The target is a YbaB/EbfC family DNA-binding protein from Nocardiaceae.

Target sequence: MTHARTTELDALVGRVQHRLDILRETHEQLDRIRFRVTSPDNLVTVVADGSGAMVELELAENLRSVSARRLSSTIATVAADAALAALDQREAILQSLQASLTDS

Starting nanobody binder, numbered sequentially along the chain: QVQLQESGGGLVQAGGSLRLSCAASGFTFSLYMMGWYRQAPGKEREFVAAIFRTGSTIYADSVKGRFTISRDNAKNTVYLQMNSLKPEDTAVYYCAAWRPIYNGSKEYWGQGTQVTVSS

Here is the predicted structure of the unmutated complex.
């Protein structure tokens, strides 16, 4: 058994383990993405996840004077804004992953 | 060094029109939702209108159909066209900007411009 071949295998395993750690860390960052957006009139709050999906919707308790059309339009607008914010962060995280894997 | 500078306020007769402008600097304008609030003497500040980065708009019910918010991202400016003005629209009008961030938001406010509607 040559000591040089064992050292080469150890180095290869080390590089693979490092890249796997980077991928695991990135996966955890993506899973943690949550953006909470509240409408300027304080009636609607949406939370979006890293896929841009709405995972929470909160409505103010006092909606008596708010038309259904205004409320539904506000929900749709806030959800879109929350999704855009979450997807922007997802893109930034993926760009950081790409930089880490190309290893400058 | 963020600045929101309102202009276009003044005195106008009931039924008249005004156009407010808010010029923004010191931040990436296209990433922010923009809006207008107003405060009449002796009253709390109230929401008037907002325009999201997508271009979607929301209005307080008291101004819907009379006021129009718009934005020009190339000029870093948000506008409020106010038509069919009433004495109850008399207030100081404030421009505001918001952006969601992790665990909060960034928000900025202008100094305000006076709008007075005489009967």
């Amino acid at each position: 058994m040559t000591h040089a071949r064992t050292t080469e295998l150890d180095a290869l395993v080390g590089r693979v383990q490092h890249r796997l750690d980077i991928l695991r860390e990135t996966h955890e960052q993506l899973d943690r993405i949550r953006f909470r957006v509240t409408s300027p009139d304080n009636l609607v709050t949406v939370v979006a996840d890293g896929s841009g999906a709405m995972v929470e919707l909160e409505l103010a308790e006092n909606l008596r004077s708010v038309s259904a059309r205004r409320l539904s339009s506000t929900i749709a607008t806030v959800a879109a804004d929350a999704a855009l914010a979450a997807l922007d962060q997802r893109e930034a995280i993926l760009q950081s992953l790409q930089a880490s894997l190309t290893d400058s | 060094q963020v600045q929101l500078q309102e202009s276009g306020g003044g005195l106008v007769q009931a039924g008249g029109s005004l156009r407010l402008s808010c010029a923004a600097s010191g931040f990436t304008f296209s990433l922010y939702m923009m809006g207008w609030y107003r405060q009449a003497p002796g009253k709390e500040r109230e929401f008037v209108a907002a325009i999201f980065r997508t271009g979607s708009t929301i209005y307080a019910d008291s101004v819907k159909g009379r006021f129009t918010i718009s934005r020009d991202n190339a000029k870093n400016t948000v506008y409020l066209q106010m038509n069919s003005l009433k004495p109850e629209d008399t207030a100081v009008y404030y421009c505001a900007a918001w952006r969601p961030i992790y665990n909060g938001s960034k928000e900025y406010w202008g100094q305000g411009t006076q709008v007075t509607v005489s009967s």

All structures and outcomes here are computed predictions, and none has been tested by experiment.

## Candidate 1: Ile58His

Q: The starting design is the first template, and its Ile58, in the CDR2 loop, rests against target Pro40 and Thr74. Does the Ile58His variant still hold onto the target as well?

A: No, it is predicted to hold on far less well. No reliable bound arrangement emerges, but a polar ring is probably a poor substitute for a hydrocarbon side chain beside proline.

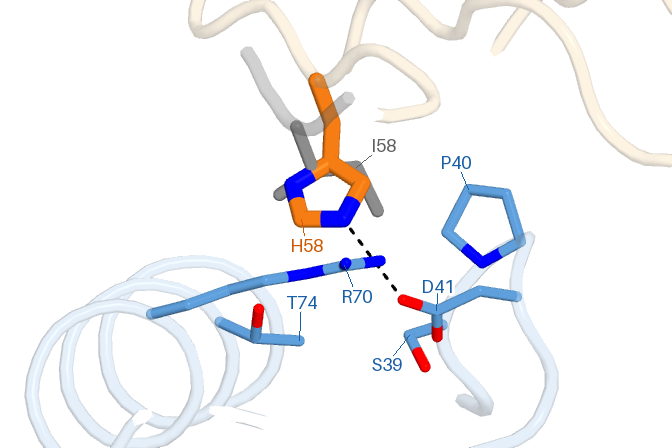
Binder Ile58His near target Pro40, Asp41 and Thr74, with the old side chain gray, the new one orange and target residues blue. Each close-up shows one of several predicted models, with close polar atoms joined by dashes; the discussion ignores those that don't recur across predictions.

## Candidate 2: Arg53Met

Q: Binder Arg53, in CDR2, lies against target Leu84 and forms a salt bridge with target Asp88. Does Arg53Met make the association less stable?

A: Yes, the predicted association is less stable, and its geometry is uncertain. Methionine is long enough to mimic arginine's stem but carries no charge, so losing the salt bridge is a likely cause.

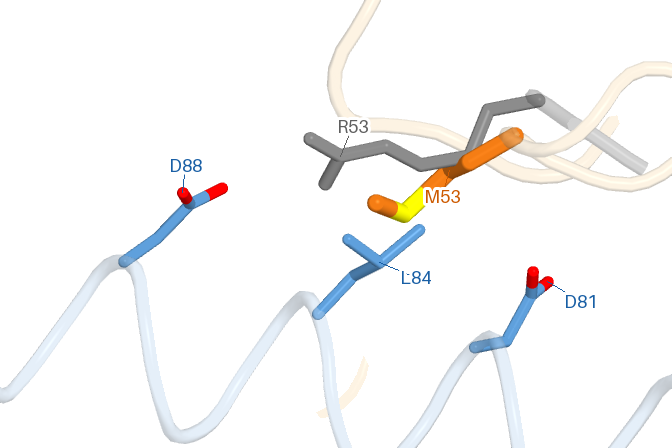
Binder Arg53Met with target Asp81, Leu84 and Asp88.

## Candidate 3: Phe52Tyr

Q: Binder Phe52, in CDR2, contacts target Pro40, Thr77, Val78 and Asp81. Does Phe52Tyr weaken or strengthen the association?

A: It weakens the modelled association, leaving no dependable view of the contacts. Tyrosine adds only a hydroxyl, which may lack room or a hydrogen-bonding partner here.

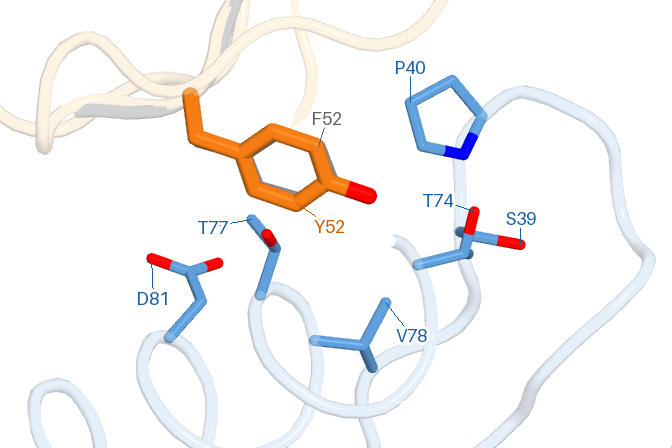
Binder Phe52Tyr with target Pro40, Thr77, Val78 and Asp81.

## Candidate 4: Phe52Arg and Trp98Ser

Q: Phe52Arg replaces that same binder ring, while Trp98Ser removes a CDR3 side chain that grazes target Pro40. How does this candidate compare with the template in affinity?

A: Its predicted affinity falls far short, and the binder cannot be placed with confidence. Removing both aromatic side chains plausibly strips nonpolar cover from target Pro40, though their separate effects are unknown.

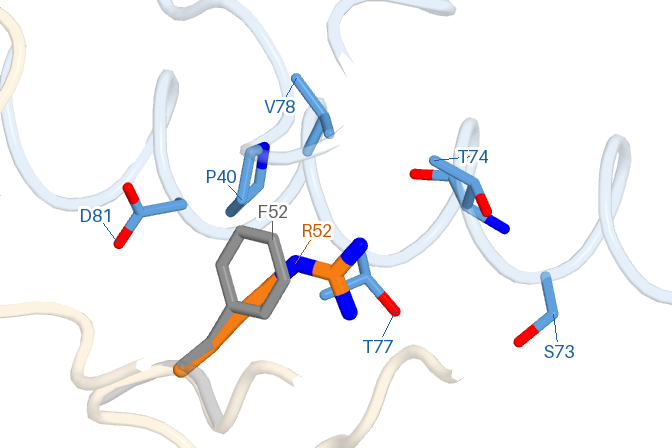
Binder Phe52Arg, laid onto the earlier design's pose, with target Pro40, Thr77, Val78 and Asp81.

## Candidate 5: Phe52Met

Q: Were the binder to carry Phe52Met, putting a flexible nonpolar chain where the ring meets target Pro40 and the helix around target Thr77, how would it fare?

A: Likely worse than the template, with no clear binding mode predicted. Together with the tyrosine result, this suggests that the site prefers a side chain that is both flat and wholly nonpolar.

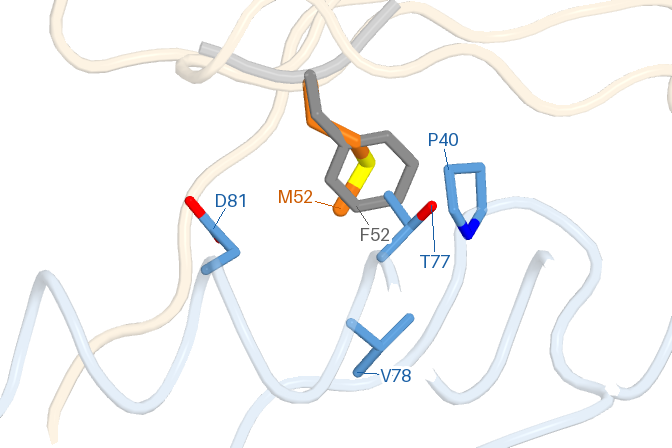
Binder Phe52Met with target Pro40, Thr77, Val78 and Asp81.

## Candidate 6: Ile58Leu

Q: Ile58Leu moves a branch in the binder side chain touching target Pro40 and Thr74. Does this variant hold on as well as before?

A: Yes, about as well in the prediction, and the template stays unchanged. Leu58 keeps both partners, probably because its size and chemistry resemble isoleucine's. Elsewhere, binder Phe52 loses contact with target Val78, and binder Ser56 with target Thr77.

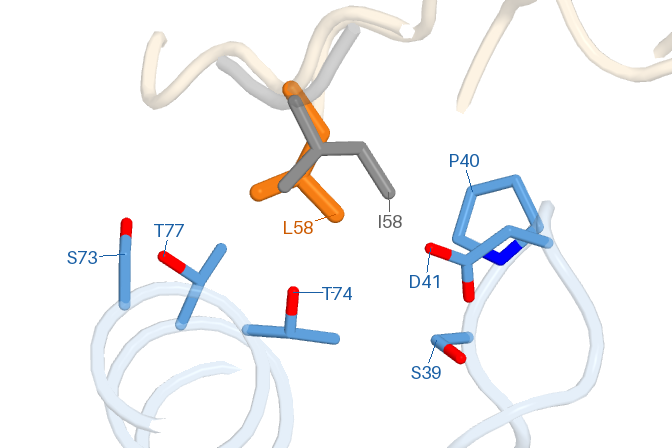
Binder Ile58Leu with target Pro40, Thr74 and Thr77.

## Candidate 7: Pro100His

Q: Binder Pro100, in CDR3, sits against Val37 on a target strand. Does Pro100His make the association less stable?

A: No, computed stability is about the same, and the mutation is not kept. His100 still meets target Val37, suggesting that either ring can supply this contact.

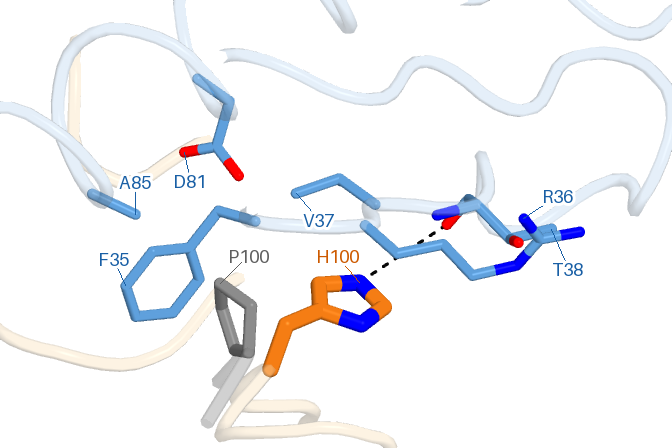
Binder Pro100His with target Phe35, Arg36 and Val37.

## Candidate 8: Arg53His and Thr54Met

Q: In CDR2, binder Arg53 engages target Leu84 and Asp88, while its neighbor Thr54 only brushes that leucine. Do Arg53His and Thr54Met together weaken or strengthen the association?

A: They are predicted to weaken it, and the new contacts are unresolved. Histidine is shorter than arginine and mostly neutral, so the salt bridge may be lost, but the methionine could also contribute.

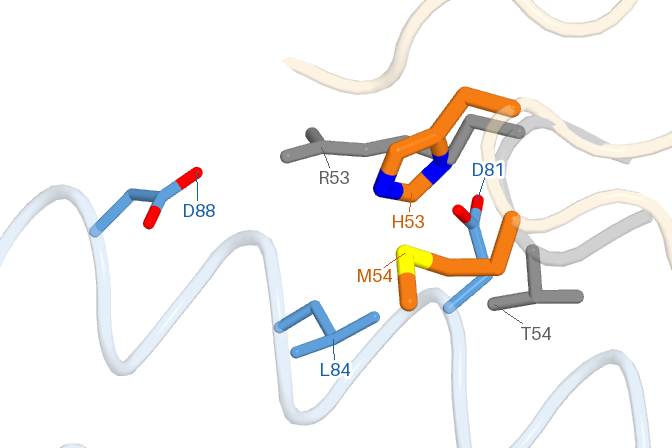
Binder Arg53His and Thr54Met with target Asp81, Leu84 and Asp88.

## Candidate 9: Ile58Tyr

Q: Ile58Tyr puts an aromatic ring where the binder's isoleucine meets target Pro40 and Thr74. How does its affinity compare with the template's?

A: It falls short in the prediction, with no trustworthy bound structure. As with histidine, a rigid ring bearing a polar group seems less suited to this spot than a branched aliphatic chain.

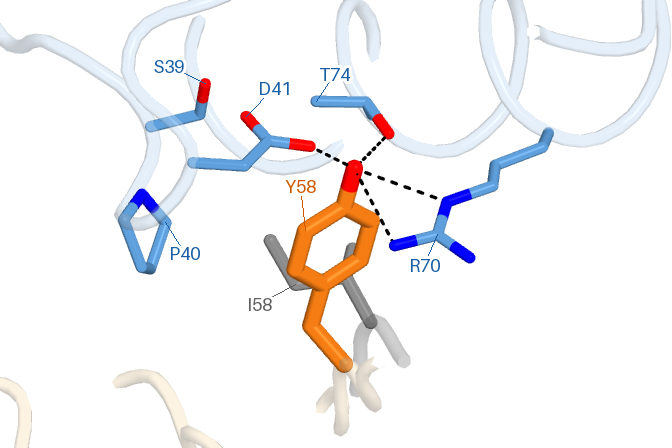
Binder Ile58Tyr with target Pro40, Asp41, Arg70 and Thr74.

## Candidate 10: Tyr102Pro

Q: Binder Tyr102, in CDR3, makes only glancing contact with target Arg34 and Phe35. How would a binder carrying Tyr102Pro fare?

A: It is expected to bind better, and it becomes the template. Pro102 settles against target Phe35. Proline rings often pair well with aromatic faces, and the restricted backbone may also steady the loop.

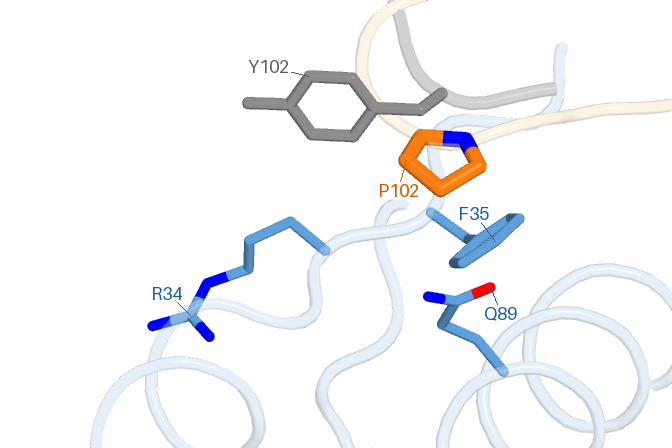
Binder Tyr102Pro with target Arg34, Phe35 and Gln89.

## Candidate 11: Arg53Tyr and Pro100Ile

Q: In this template, Arg53 touches target Leu84, hydrogen-bonds to its backbone and pairs with target Asp88. Binder Pro100 meets target Phe35 and Val37. With Arg53Tyr and Pro100Ile, does the binder hold on as well?

A: No, its predicted hold is much weaker, and its placement is uncertain. Tyrosine cannot form the salt bridge, which fits the earlier replacements of Arg53, but isoleucine might also disturb CDR3.

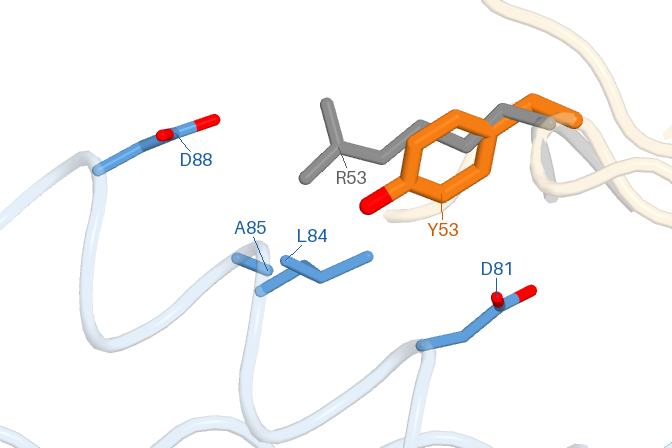
Binder Arg53Tyr with target Asp81, Leu84, Ala85 and Asp88.

## Candidate 12: Ile58Leu

Q: With Pro102 in place, binder Ile58 has only target Thr74 as a steady partner. Does Ile58Leu make this association less stable?

A: No, the modelled association becomes more stable, and the template now carries both Leu58 and Pro102. Leucine reaches target Pro40 as well as Thr74, although binder Phe52 loses target Val78. Regaining the proline contact may explain why a previously neutral mutation helps here: in the starting design, isoleucine already supplies it.

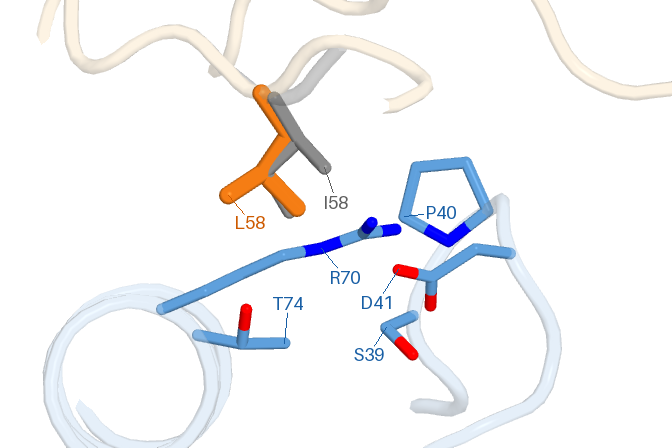
Binder Ile58Leu with target Pro40, Asp41, Arg70 and Thr74.

## Candidate 13: Thr54Phe

Q: Binder Thr54 lies just within reach of Leu84 on the target helix. Does Thr54Phe weaken or strengthen the association?

A: It greatly weakens the predicted association. Phe54 does press against target Leu84, but binder Arg53 loses its own packing there. The bulky ring may displace a more useful neighbor, so a new nonpolar contact need not be a net gain.

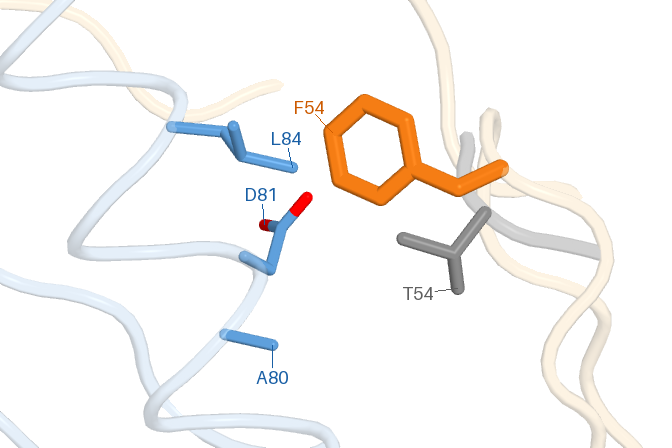
Binder Thr54Phe with target Ala80, Asp81 and Leu84.

## Candidate 14: Pro102Tyr and Glu107Arg

Q: In CDR3, binder Pro102 rests on target Phe35, while binder Glu107 has no lasting target contact. How does a candidate with Pro102Tyr and Glu107Arg compare with the template?

A: Its computed affinity is far lower, and no convincing complex emerges. Undoing the helpful proline mutation probably contributes, but the charge reversal is not tested alone, so its share is unknown.

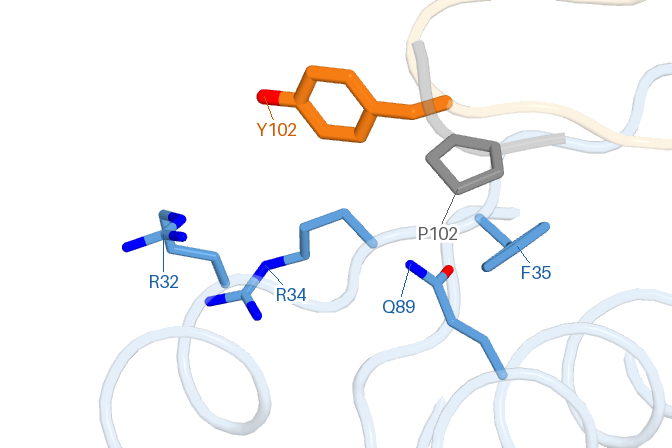
Binder Pro102Tyr with target Arg32, Arg34, Phe35 and Gln89.

## Candidate 15: Ala50Tyr

Q: Binder Ala50, in CDR2, sets its methyl group against target Pro40. Were the binder to carry Ala50Tyr, how would it fare?

A: Far worse, according to the prediction, which yields no settled pose. Since alanine already reaches the target, a much larger side chain probably crowds the space that target Pro40 occupies.

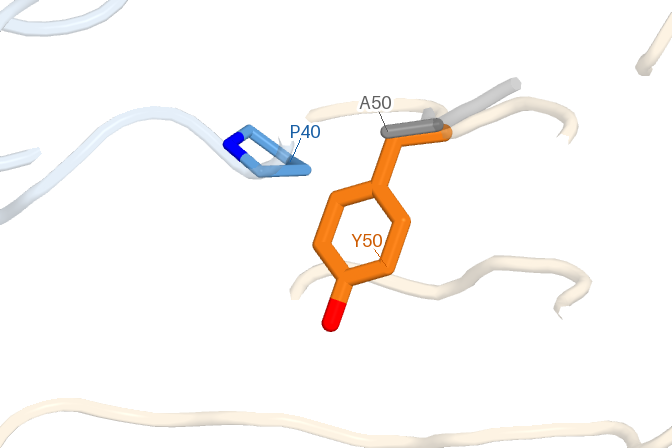
Binder Ala50Tyr with target Pro40.

## Candidate 16: Leu58Ser

Q: Binder Leu58 spans target Pro40 and Thr74. Does the Leu58Ser variant hold on as well as the template?

A: No, it is expected to hold on much less well, and its contacts cannot be assigned. Serine is probably too small and polar to cover that surface. Of the residues tried here, the predictions favor only leucine and isoleucine.

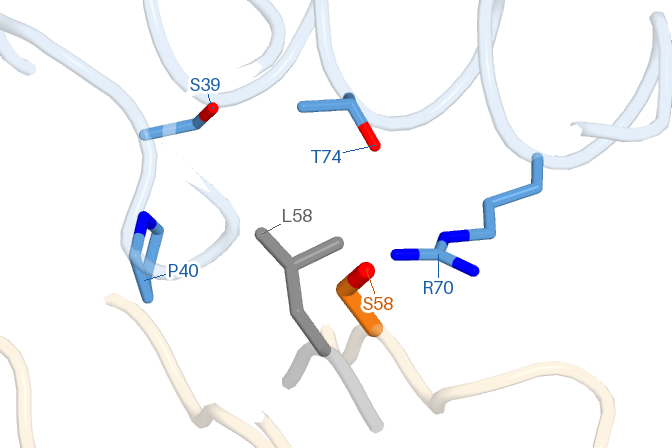
Binder Leu58Ser with target Ser39, Pro40, Arg70 and Thr74.

## Candidate 17: Tyr59Phe and Ile101Leu

Q: Binder Tyr59, in CDR2, skims target Arg70, and binder Ile101, in CDR3, skims target Phe35. Do Tyr59Phe and Ile101Leu make the association less stable?

A: Yes, predicted stability drops. Both new residues keep the same faint contacts, and binder Asp61 gains packing against target Arg70, so the contacts do not explain the result.

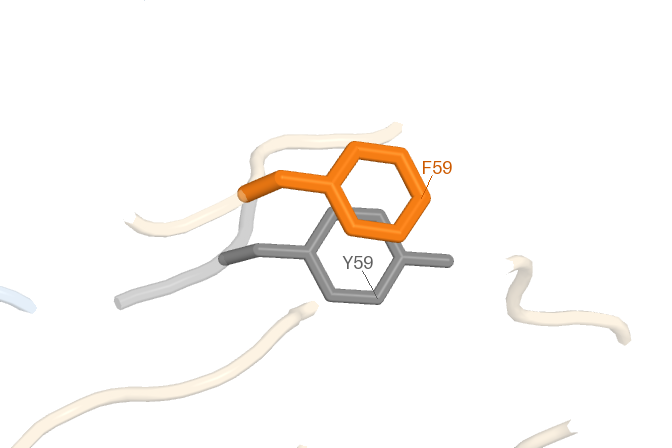
Binder Tyr59Phe, with no target residue close enough to be drawn.

## Candidate 18: Met33Ala and Pro100Ala

Q: Binder Met33, in CDR1, contacts target Pro40, and binder Pro100 contacts target Phe35 and Val37. Do Met33Ala and Pro100Ala weaken or strengthen the association?

A: They strengthen the predicted association, and both are kept. Ala33 has no steady partner, and Ala100 only grazes target Phe35, Arg36, Val37 and Ala85. However, binder Trp98 shifts from target Val37 to Pro40, binder Leu58 adds target Thr77, and binder Asp61 gains packing against target Arg70. Smaller side chains may let these residues settle closer, though neither mutation can be credited alone.

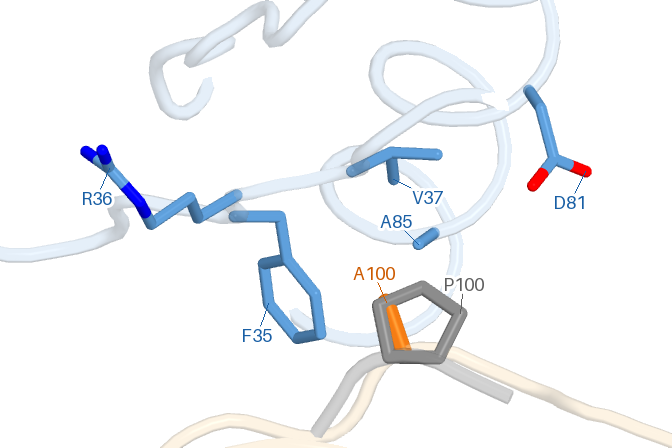
Binder Pro100Ala with target Phe35, Arg36, Val37 and Ala85.

## What this target wants from a binder

The best design overall is candidate 18, which carries Met33Ala, Ile58Leu, Pro100Ala and Tyr102Pro. It is predicted to bind far better than the starting design, with a confidently modelled interface.

Final sequence: QVQLQESGGGLVQAGGSLRLSCAASGFTFSLYAMGWYRQAPGKEREFVAAIFRTGSTLYADSVKGRFTISRDNAKNTVYLQMNSLKPEDTAVYYCAAWRAIPNGSKEYWGQGTQVTVSS

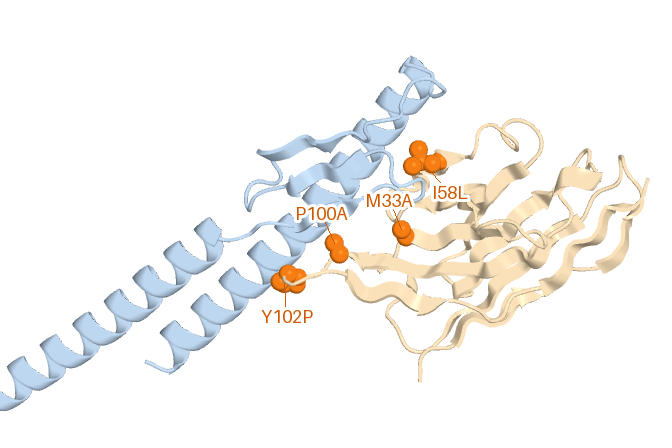
The whole final complex, with the target pale blue, the binder pale orange and side chains that differ from the start as orange spheres.

The predictions favor a close-fitting, largely nonpolar cradle for target Pro40, built from binder Phe47, Ala50, Phe52, Leu58 and Trp98, with binder Tyr37 hydrogen-bonding to that proline's backbone. Among the variants tried, position 50 does best small, position 52 as phenylalanine, and position 58 branched and aliphatic. Binder Phe52, Ser56 and Leu58 also meet the target helix at Thr77.

Salt bridges flank this center, joining binder Arg53 to target Asp88 and binder Asp61 to target Arg70. Every candidate lacking Arg53 is predicted to fare worse, while the case for Asp61, Tyr37, Phe47 and Ser56 rests on modelled contacts alone. The predictions also favor proline at binder position 102, against target Phe35, and alanines at positions 33 and 100 as a pair.

They disfavor bulky aromatic residues at binder positions 50 and 54, polar or aromatic replacements at 58, and giving up either Phe52 or the positive charge at 53.